# An antibody Fv against a YbaK domain protein

The antibody covers a patch of the YbaK/aminoacyl-tRNA synthetase-associated domain-containing protein that includes a strand near the C terminus, a neighbouring loop and the edges of nearby helices. All structures and binding effects described here come from computation, and none has been measured.

Target sequence: MDNCESKLKKYISEHNIRAEHLRFEKSLHSVQELLRVTGLPLEEITKTIIFTGGDNGERTHEMRQSAVAAMIPAMFRVSASRLKEAVGFDVEIAMPKEALERTGYPVGGMPCFGYDAMLIVDPKVLDREYVYTGGGSEFSIIKMATSEILKFSPIIKRVTGKKSN

Starting design: VH: QVQLQQSGAELARPGASVKLSCKATGYTFTNFHMQWVKQRPGQGMEWIGAIEPNVGYTRYTQKFKGKATLTADKSSSTAFMQLRSLASEDSAVYYCARQATNGQSGGLAYWGQGTTLTVSS VL: QAVVTQESALTTSPGETVTLTCRSSTGAVTESNYRNWVQEKPDHLFTGLIGGTSRRIPGVPARFSGSLIGDKAALTITGAQTEDEAIYFCALVYNGDYVFGGGTKLTVL

Backbone model:
Amino acid sequence: MDNCESKLKKYISEHNIRAEHLRFEKSLHSVQELLRVTGLPLEEITKTIIFTGGDNGERTHEMRQSAVAAMIPAMFRVSASRLKEAVGFDVEIAMPKEALERTGYPVGGMPCFGYDAMLIVDPKVLDREYVYTGGGSEFSIIKMATSEILKFSPIIKRVTGKKSN
Amino acid sequence: QVQLQQSGAELARPGASVKLSCKATGYTFTNFHMQWVKQRPGQGMEWIGAIEPNVGYTRYTQKFKGKATLTADKSSSTAFMQLRSLASEDSAVYYCARQATNGQSGGLAYWGQGTTLTVSS
Amino acid sequence: QAVVTQESALTTSPGETVTLTCRSSTGAVTESNYRNWVQEKPDHLFTGLIGGTSRRIPGVPARFSGSLIGDKAALTITGAQTEDEAIYFCALVYNGDYVFGGGTKLTVL
Repeated sequence: MDNCESKLKKYISEHNIRAEHLRFEKSLHSVQELLRVTGLPLEEITKTIIFTGGDNGERTHEMRQSAVAAMIPAMFRVSASRLKEAVGFDVEIAMPKEALERTGYPVGGMPCFGYDAMLIVDPKVLDREYVYTGGGSEFSIIKMATSEILKFSPIIKRVTGKKSN
Repeated sequence: QVQLQQSGAELARPGASVKLSCKATGYTFTNFHMQWVKQRPGQGMEWIGAIEPNVGYTRYTQKFKGKATLTADKSSSTAFMQLRSLASEDSAVYYCARQATNGQSGGLAYWGQGTTLTVSS
Repeated sequence: QAVVTQESALTTSPGETVTLTCRSSTGAVTESNYRNWVQEKPDHLFTGLIGGTSRRIPGVPARFSGSLIGDKAALTITGAQTEDEAIYFCALVYNGDYVFGGGTKLTVL
């Protein structure tokens, strides 16, 4: 996890991203644990969920390696039907091993940047000036200005479904 | 097939404003940012900025803040760039370009044919 | 304020391999930097060649490849053809902004 955290911190530095990497002694392995350890408002916590699928119904060697990253507030789930509508093709949630292979980051520490993917951001994420996202491991998060997300050329469309249990 | 059709040549006086257009066909307009680039003879190319056409978020390089205004009309699949307070250094060819894929560095794959702007002195 | 520097001109022959380079004033170009290559042919005809870190844009001939050579981004044309005579621009991405080099005029004789 040190490898992924270090890679992400290097990316932030090299790209001059306005973001603060925060590491903790205790695992933030769930939203509930994150809230307990950090005391942060749930409404500022986001997650990035990795999906796989074709790109506009066309397949090339380059597009076969593409991931679809959906960034949403942590209190929600991704609506598969809304995500399909937003990207124009069927999608399937990536298994943890595949998410790691495609992005270079583990589930439970997934950032919204630092890898090649089609990025979809729910407008609710942008309702706040600052948000928290994965920091490369289960021990870390990133605080970043939401204006920084726009630098990654996201598709901004509603992809949230029901709230998480 | 992705096509970007830009508006025709413009001749303007110093101090005026001009609005250039870029009509997109062959893809879902709201799924891609539209980039704008300036090319002066012998000066190479400068990136001006980009617009996210679904919501209208814009980004500009520092040099073009206050000079350029990017807008988009979803119903006509057309992006626009307004240039204000024109001066001789604004004489250039202006391009719209779309990335190959979404993401920070999707490559500037598809380009319009350019619009030549001449600002008289 | 980054400055991106390219060779002003290069000459090659049909069938030869030629490499164009792209240097950043801010330091080495690394595997994590986004690197873009664009071809300009006469009458302002622009075509994207390479995006991402080294991704060939769909439809671009396989003879074009993007890479790193030392601390520079590179575009290699393996087996240059007469139609490859053009101006080639590199663009690096800083803080979400594209910064273009001055362009390399490639002559194929």

Numbering runs sequentially along each chain. Binder residues are marked VH or VL, and unmarked residues belong to the target. Each variant is made from, and compared with, the best design so far, called the template.

## The VH loops and the C-terminal strand

The first variant combines VH H33Q and VH Y57R. The histidine touches Ser153 and Pro154, hydrogen bonding to the proline's backbone, while the tyrosine lies against Leu126, Leu150 and Ile156. The pair outperforms the starting design in silico and becomes the template. VH Gln33 keeps the backbone bond, and VH Arg57 rests on Leu126 and Ile156. VH Glu52 gains contact with Ile155 and a bond to the Ile156 backbone, so the more flexible side chains may let the strand settle closer.

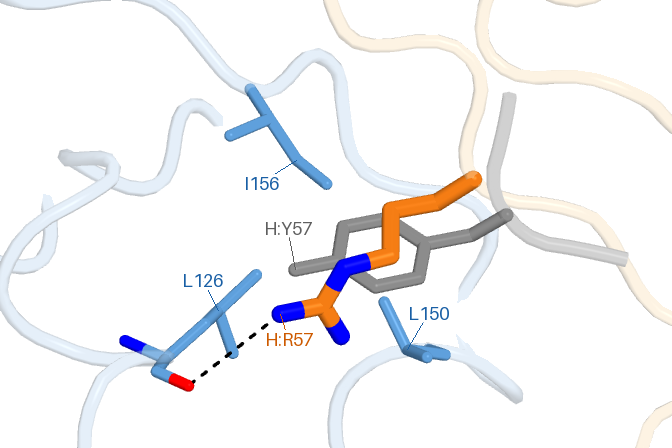
VH Y57R beside Leu126, Leu150 and Ile156, with the old side chain gray, the new one orange and target residues blue. In every panel, a dashed line is a polar contact in that particular model; the description keeps to bonds found in a majority of the models.

VH F32H replaces a ring that grazes Ile155, and VH G103D replaces a glycine whose backbone bonds to that of Ser153. This variant scores far below the template. No reliable pose emerges. A side chain at VH 103 may disturb the close backbone pairing, although the histidine could also contribute.

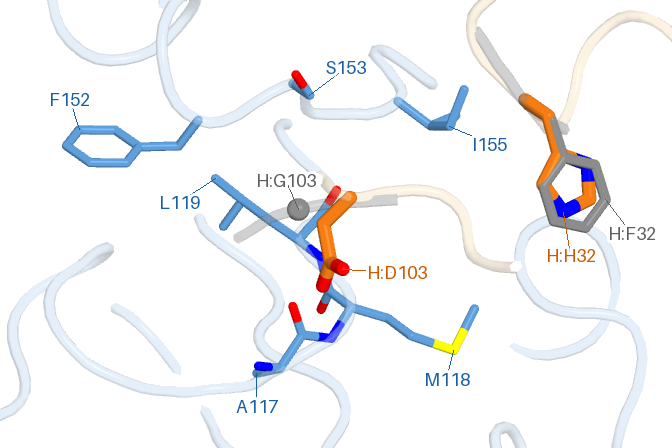
VH G103D and VH F32H overlaid on the template's pose, near Met118, Phe152, Ser153 and Ile155.

VH Asn54 bonds to the Ile156 backbone and touches Lys157, whereas VL Gly96 only brushes Lys151. Together, VH N54K and VL G96Y are expected to hurt greatly, and the complex cannot be modelled with confidence. Lysine may be a poor replacement for the short amide, or tyrosine may crowd CDR-L3.

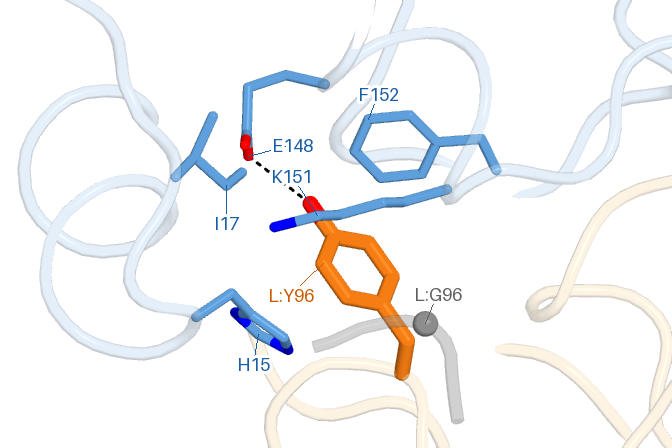
VL G96Y near His15, Lys151 and Phe152.

VH N54D changes the same asparagine, alongside VH S105L at a serine that touches and hydrogen bonds to Asp116. The variant underperforms badly in silico, again without a dependable pose. Aspartate has asparagine's shape but lacks its hydrogen-bond donor, which may matter against the strand. The leucine's share is unknown.

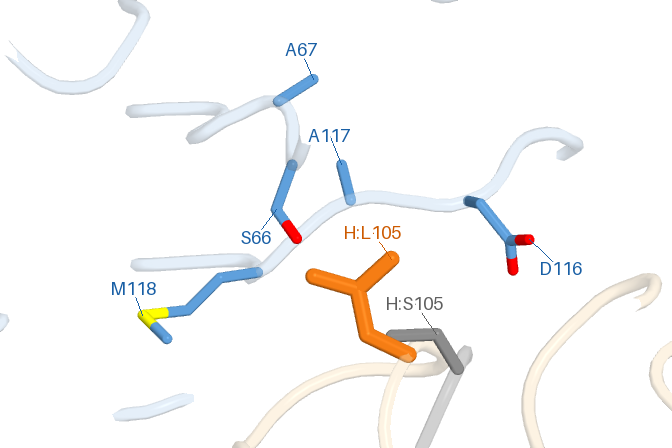
VH S105L near Asp116, Ala117 and Met118.

VH R59E reverses the charge of an arginine that lies along Leu150 and Lys151 and bonds to the Leu150 backbone. Its partner, VH A100S, alters a residue with no stable target contact. The pair scores far below the template, and its placement is uncertain. A plausible cause is that glutamate cannot donate a hydrogen bond to a backbone carbonyl as arginine can.

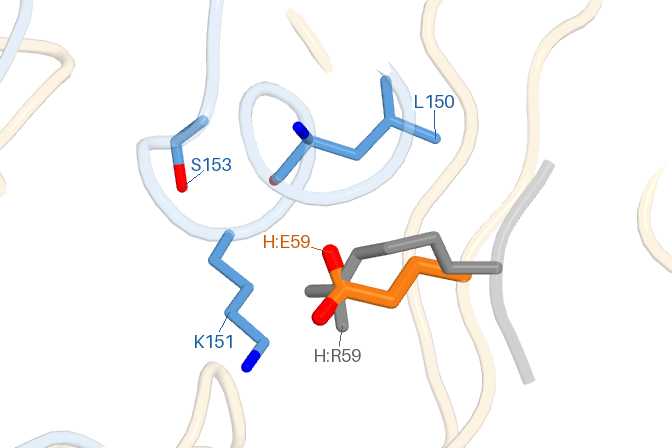
VH R59E beside Leu150, Lys151 and Ser153.

## VL, CDR-H3 and the Asp116 loop

VL R55H replaces an arginine salt-bridged to Asp116, and VL G96P replaces the glycine near Lys151. A large loss of binding is predicted, with no trustworthy pose. Proline could distort CDR-L3, but this pairing cannot separate that effect from the histidine's.

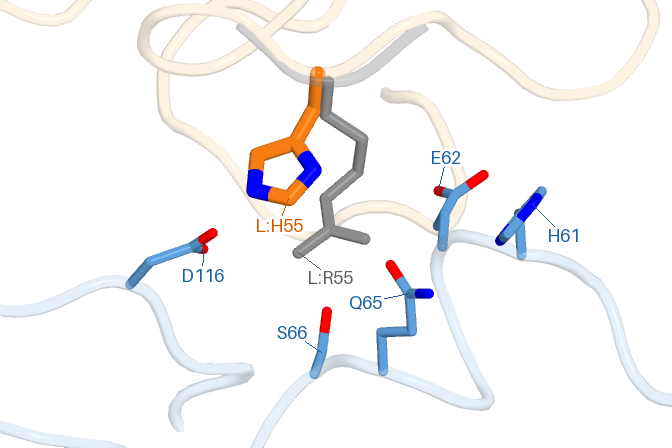
VL R55H overlaid on the template's pose, near Glu62, Gln65 and Asp116.

VL R55L changes that salt-bridging arginine alone. The variant scores about level with the template, which is retained. Leucine gives up the bridge and leans on Glu62 instead. The bridge therefore seems dispensable, and its loss is unlikely to explain the previous result.

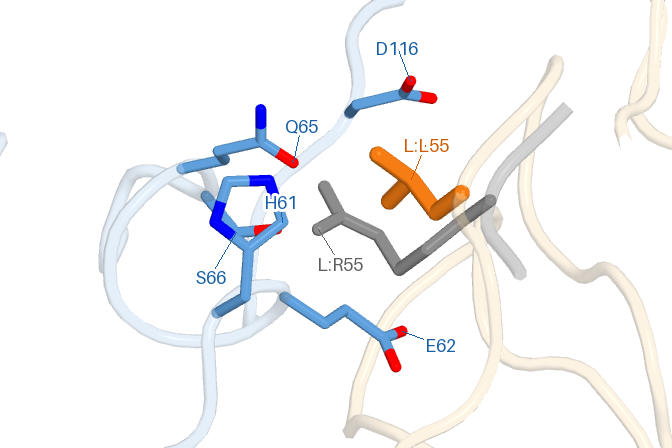
VL R55L near Glu62, Gln65 and Asp116.

VH S105I and VL G96M put hydrophobic side chains in place of the serine bonded to Asp116 and the glycine beside Lys151. The combination is expected to hurt severely and yields no convincing pose. Suspicion grows around VL 96, though a branched aliphatic side chain may also fit poorly at VH 105.

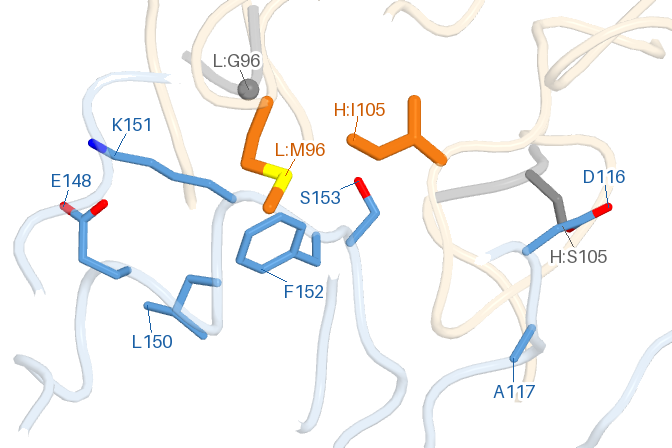
VL G96M and VH S105I overlaid on the template's pose, near Asp116, Ala117, Lys151 and Phe152.

VH Gln104 bonds to Tyr11 and the backbones of Gly114 and Tyr115, while nestling against Phe113 and Phe152. VH Q104H, combined with VL G96R near Lys151, underperforms by a wide margin in silico. The binder has no well-defined position. A rigid imidazole probably cannot reproduce the glutamine's network, but the arginine is an equally possible cause.

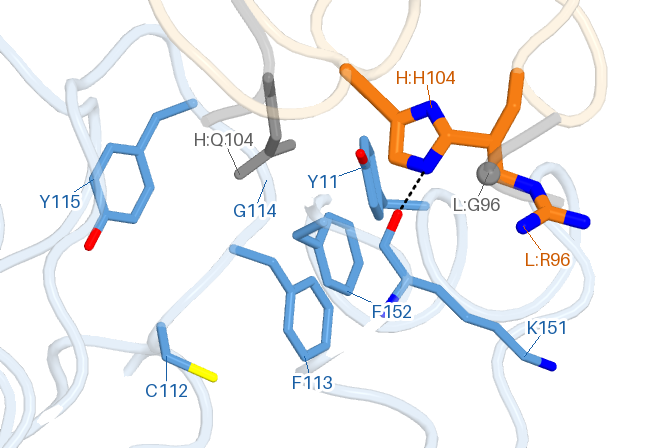
VH Q104H and VL G96R near Tyr11, Phe113, Gly114, Tyr115, Lys151 and Phe152.

## Around Leu150 and Met118

VL G96R next appears with VH Q33W, at the glutamine that touches Ser153 and bonds to the Pro154 backbone. This variant scores far below the template. Tryptophan keeps a bond to Pro154 and reaches Leu150, while arginine bonds to the Lys151 backbone and meets Phe152. However, the pose shifts, and VH Glu52 loses its Ile155 contact and Ile156 backbone bond. The added bulk apparently displaces the binder from the strand.

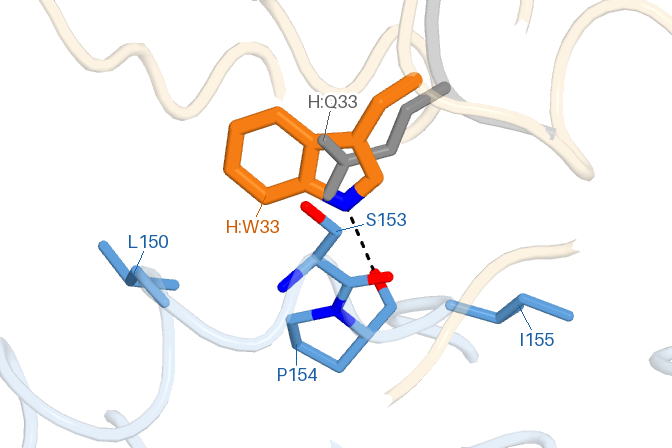
VH Q33W beside Leu150, Ser153, Pro154 and Ile155.

VH N102T alters an asparagine resting on Ile155, and VH S105R alters the serine bonded to Asp116. In silico the pair is roughly neutral, so the template stays. In a shifted pose, threonine meets Met118, and arginine lies along Ala117 and Leu119, bonding to the Ala117 backbone. VH Asn31 gains a backbone bond to Ile156, but both it and VH Thr30 lose their bonds to Lys157. Gains and losses seem to cancel, and VH 105 evidently has room for a long side chain.

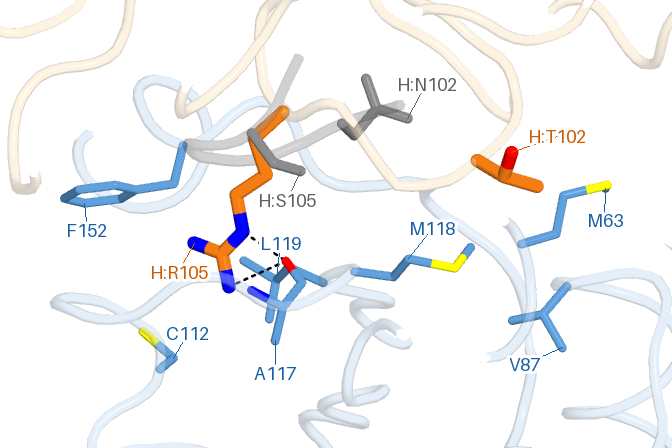
VH S105R and VH N102T near Ala117, Met118 and Leu119, with the template overlaid on the variant's pose.

VH R59D replaces the arginine bonded to the Leu150 backbone, and VL S32M replaces a serine touching Tyr11. The variant underperforms heavily in silico. The binder is modelled in a different pose, with aspartate salt-bridged to Lys26 and Arg36 but close to the like charge of Glu33, and methionine against Phe24 and Leu40. These contacts probably reflect loss of the original fit, consistent with a role for VH Arg59.

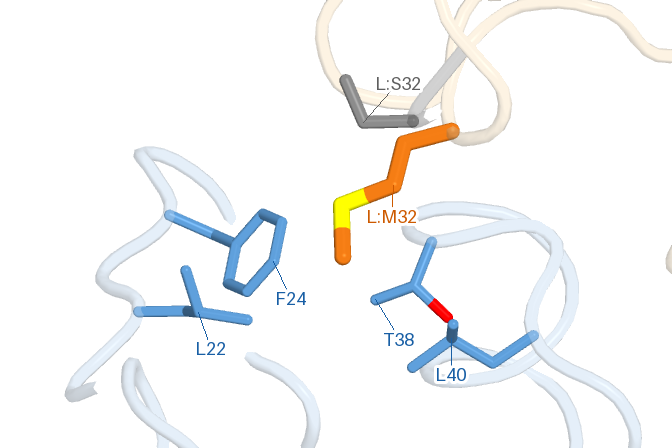
VL S32M near Leu22, Phe24, Thr38 and Leu40, with the template overlaid on the variant's pose.

## CDR-H3 and the flanking loops

VH T101Y enlarges a threonine that only just reaches Met118. This single substitution is expected to help, and the variant becomes the template. Tyrosine packs against Met63, although VH Arg57 loses contact with Ile156. The ring probably covers hydrophobic surface beyond threonine's reach.

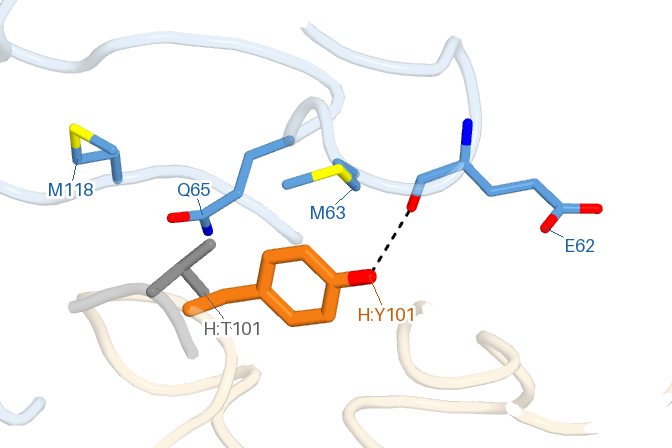
VH T101Y near Glu62, Met63, Gln65 and Met118.

VH V55A trims a valine lying on Ile156, while VH S105Y replaces the serine bonded to Asp116. The pair scores above the template and is carried forward. Alanine still touches Ile156, and the new tyrosine lies against Tyr115 and Asp116. VH Tyr101 now bonds to Asp116, VH Asn102 trades its Ile155 contact for backbone pairing with Leu119, and VH Pro53 meets Ile155. VL loses a bond to His15 and a contact with Met63. CDR-H3 seems better seated, but neither substitution can be credited alone.

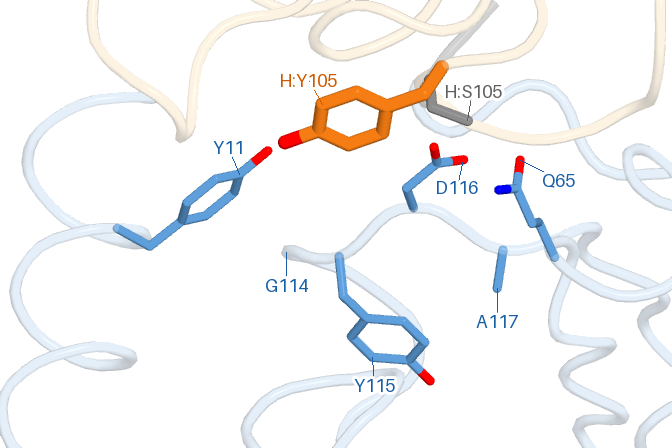
VH S105Y near Tyr11, Gly114, Tyr115 and Asp116.

VH R59W replaces the arginine at Leu150 and Lys151, and VL N95Y replaces an asparagine that touches and bonds to Lys151. Together they are expected to hurt substantially. Tryptophan keeps the packing without the Leu150 backbone bond, tyrosine turns to His15 and Asn16, and VH Arg57 leaves Leu126. Aromatic contact apparently fails to compensate for the lost hydrogen bonds.

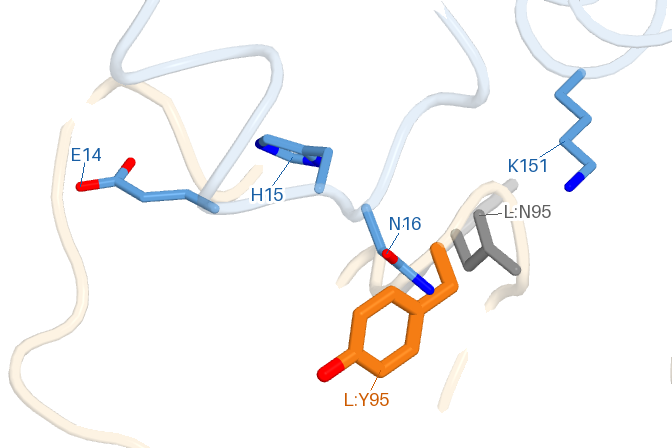
VL N95Y near Glu14, His15, Asn16 and Lys151.

VH P53A changes the proline resting on Ile155, and VH G103S changes the glycine paired with the Ser153 backbone. The variant scores below the template. Neither new residue holds a stable contact, and the pose shifts. CDR-H1 gains contacts with Ile155, Ile156 and Leu150 but loses bonds to Glu85, Ala86 and Lys157. Even a small side chain may disrupt pairing at VH 103, though losing the proline could matter too.

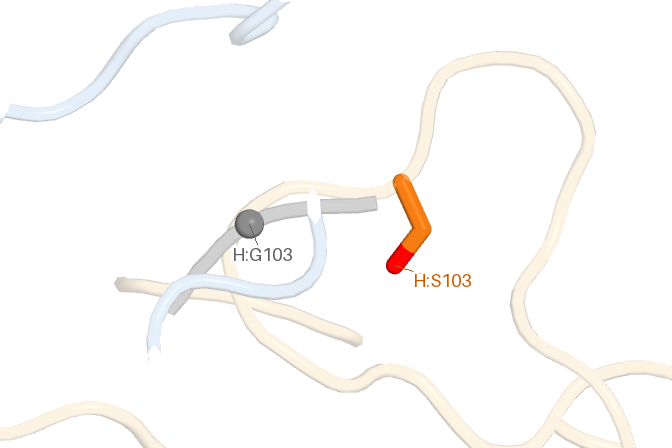
VH G103S, with the template overlaid on the variant's pose and no target residue close enough to draw.

## The interface as a whole

The best design carries VH H33Q, V55A, Y57R, T101Y and S105Y, with VL unchanged. It far outperforms the starting design in silico, and its interface is modelled with confidence.

Final design: VH: QVQLQQSGAELARPGASVKLSCKATGYTFTNFQMQWVKQRPGQGMEWIGAIEPNAGRTRYTQKFKGKATLTADKSSSTAFMQLRSLASEDSAVYYCARQAYNGQYGGLAYWGQGTTLTVSS VL: QAVVTQESALTTSPGETVTLTCRSSTGAVTESNYRNWVQEKPDHLFTGLIGGTSRRIPGVPARFSGSLIGDKAALTITGAQTEDEAIYFCALVYNGDYVFGGGTKLTVL

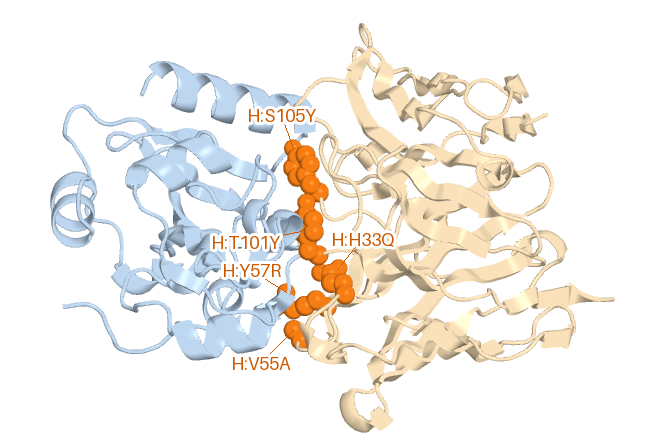
The final complex, with the target pale blue, the binder pale orange and side chains that differ from the start as orange spheres.

The predictions favor a binder that hydrogen bonds to the target's backbone from Leu150 to Ile156. VH Gln33, Glu52, Asn54 and Arg59 supply polar groups for this, and VH Gly103 allows direct backbone pairing. VH Ala55 and Arg57 cover the adjacent hydrophobic patch, while VH Gln104 links Tyr11, Gly114 and Phe152. Around Tyr115 to Met118, tyrosine is favored at VH 101 and, less certainly, at VH 105. VL Asn95 offers Lys151 a small polar partner, whereas the VL Arg55 salt bridge appears optional.

The predictions disfavor charge at VH 54, acidic or aromatic residues at VH 59, tryptophan at VH 33, histidine at VH 104, and replacing the glycine at VH 103 or VL 96. These cautions all come from paired substitutions, so they are firmest where several variants agree. Larger side chains look most promising where they reach uncovered surface while leaving the backbone bonds in place.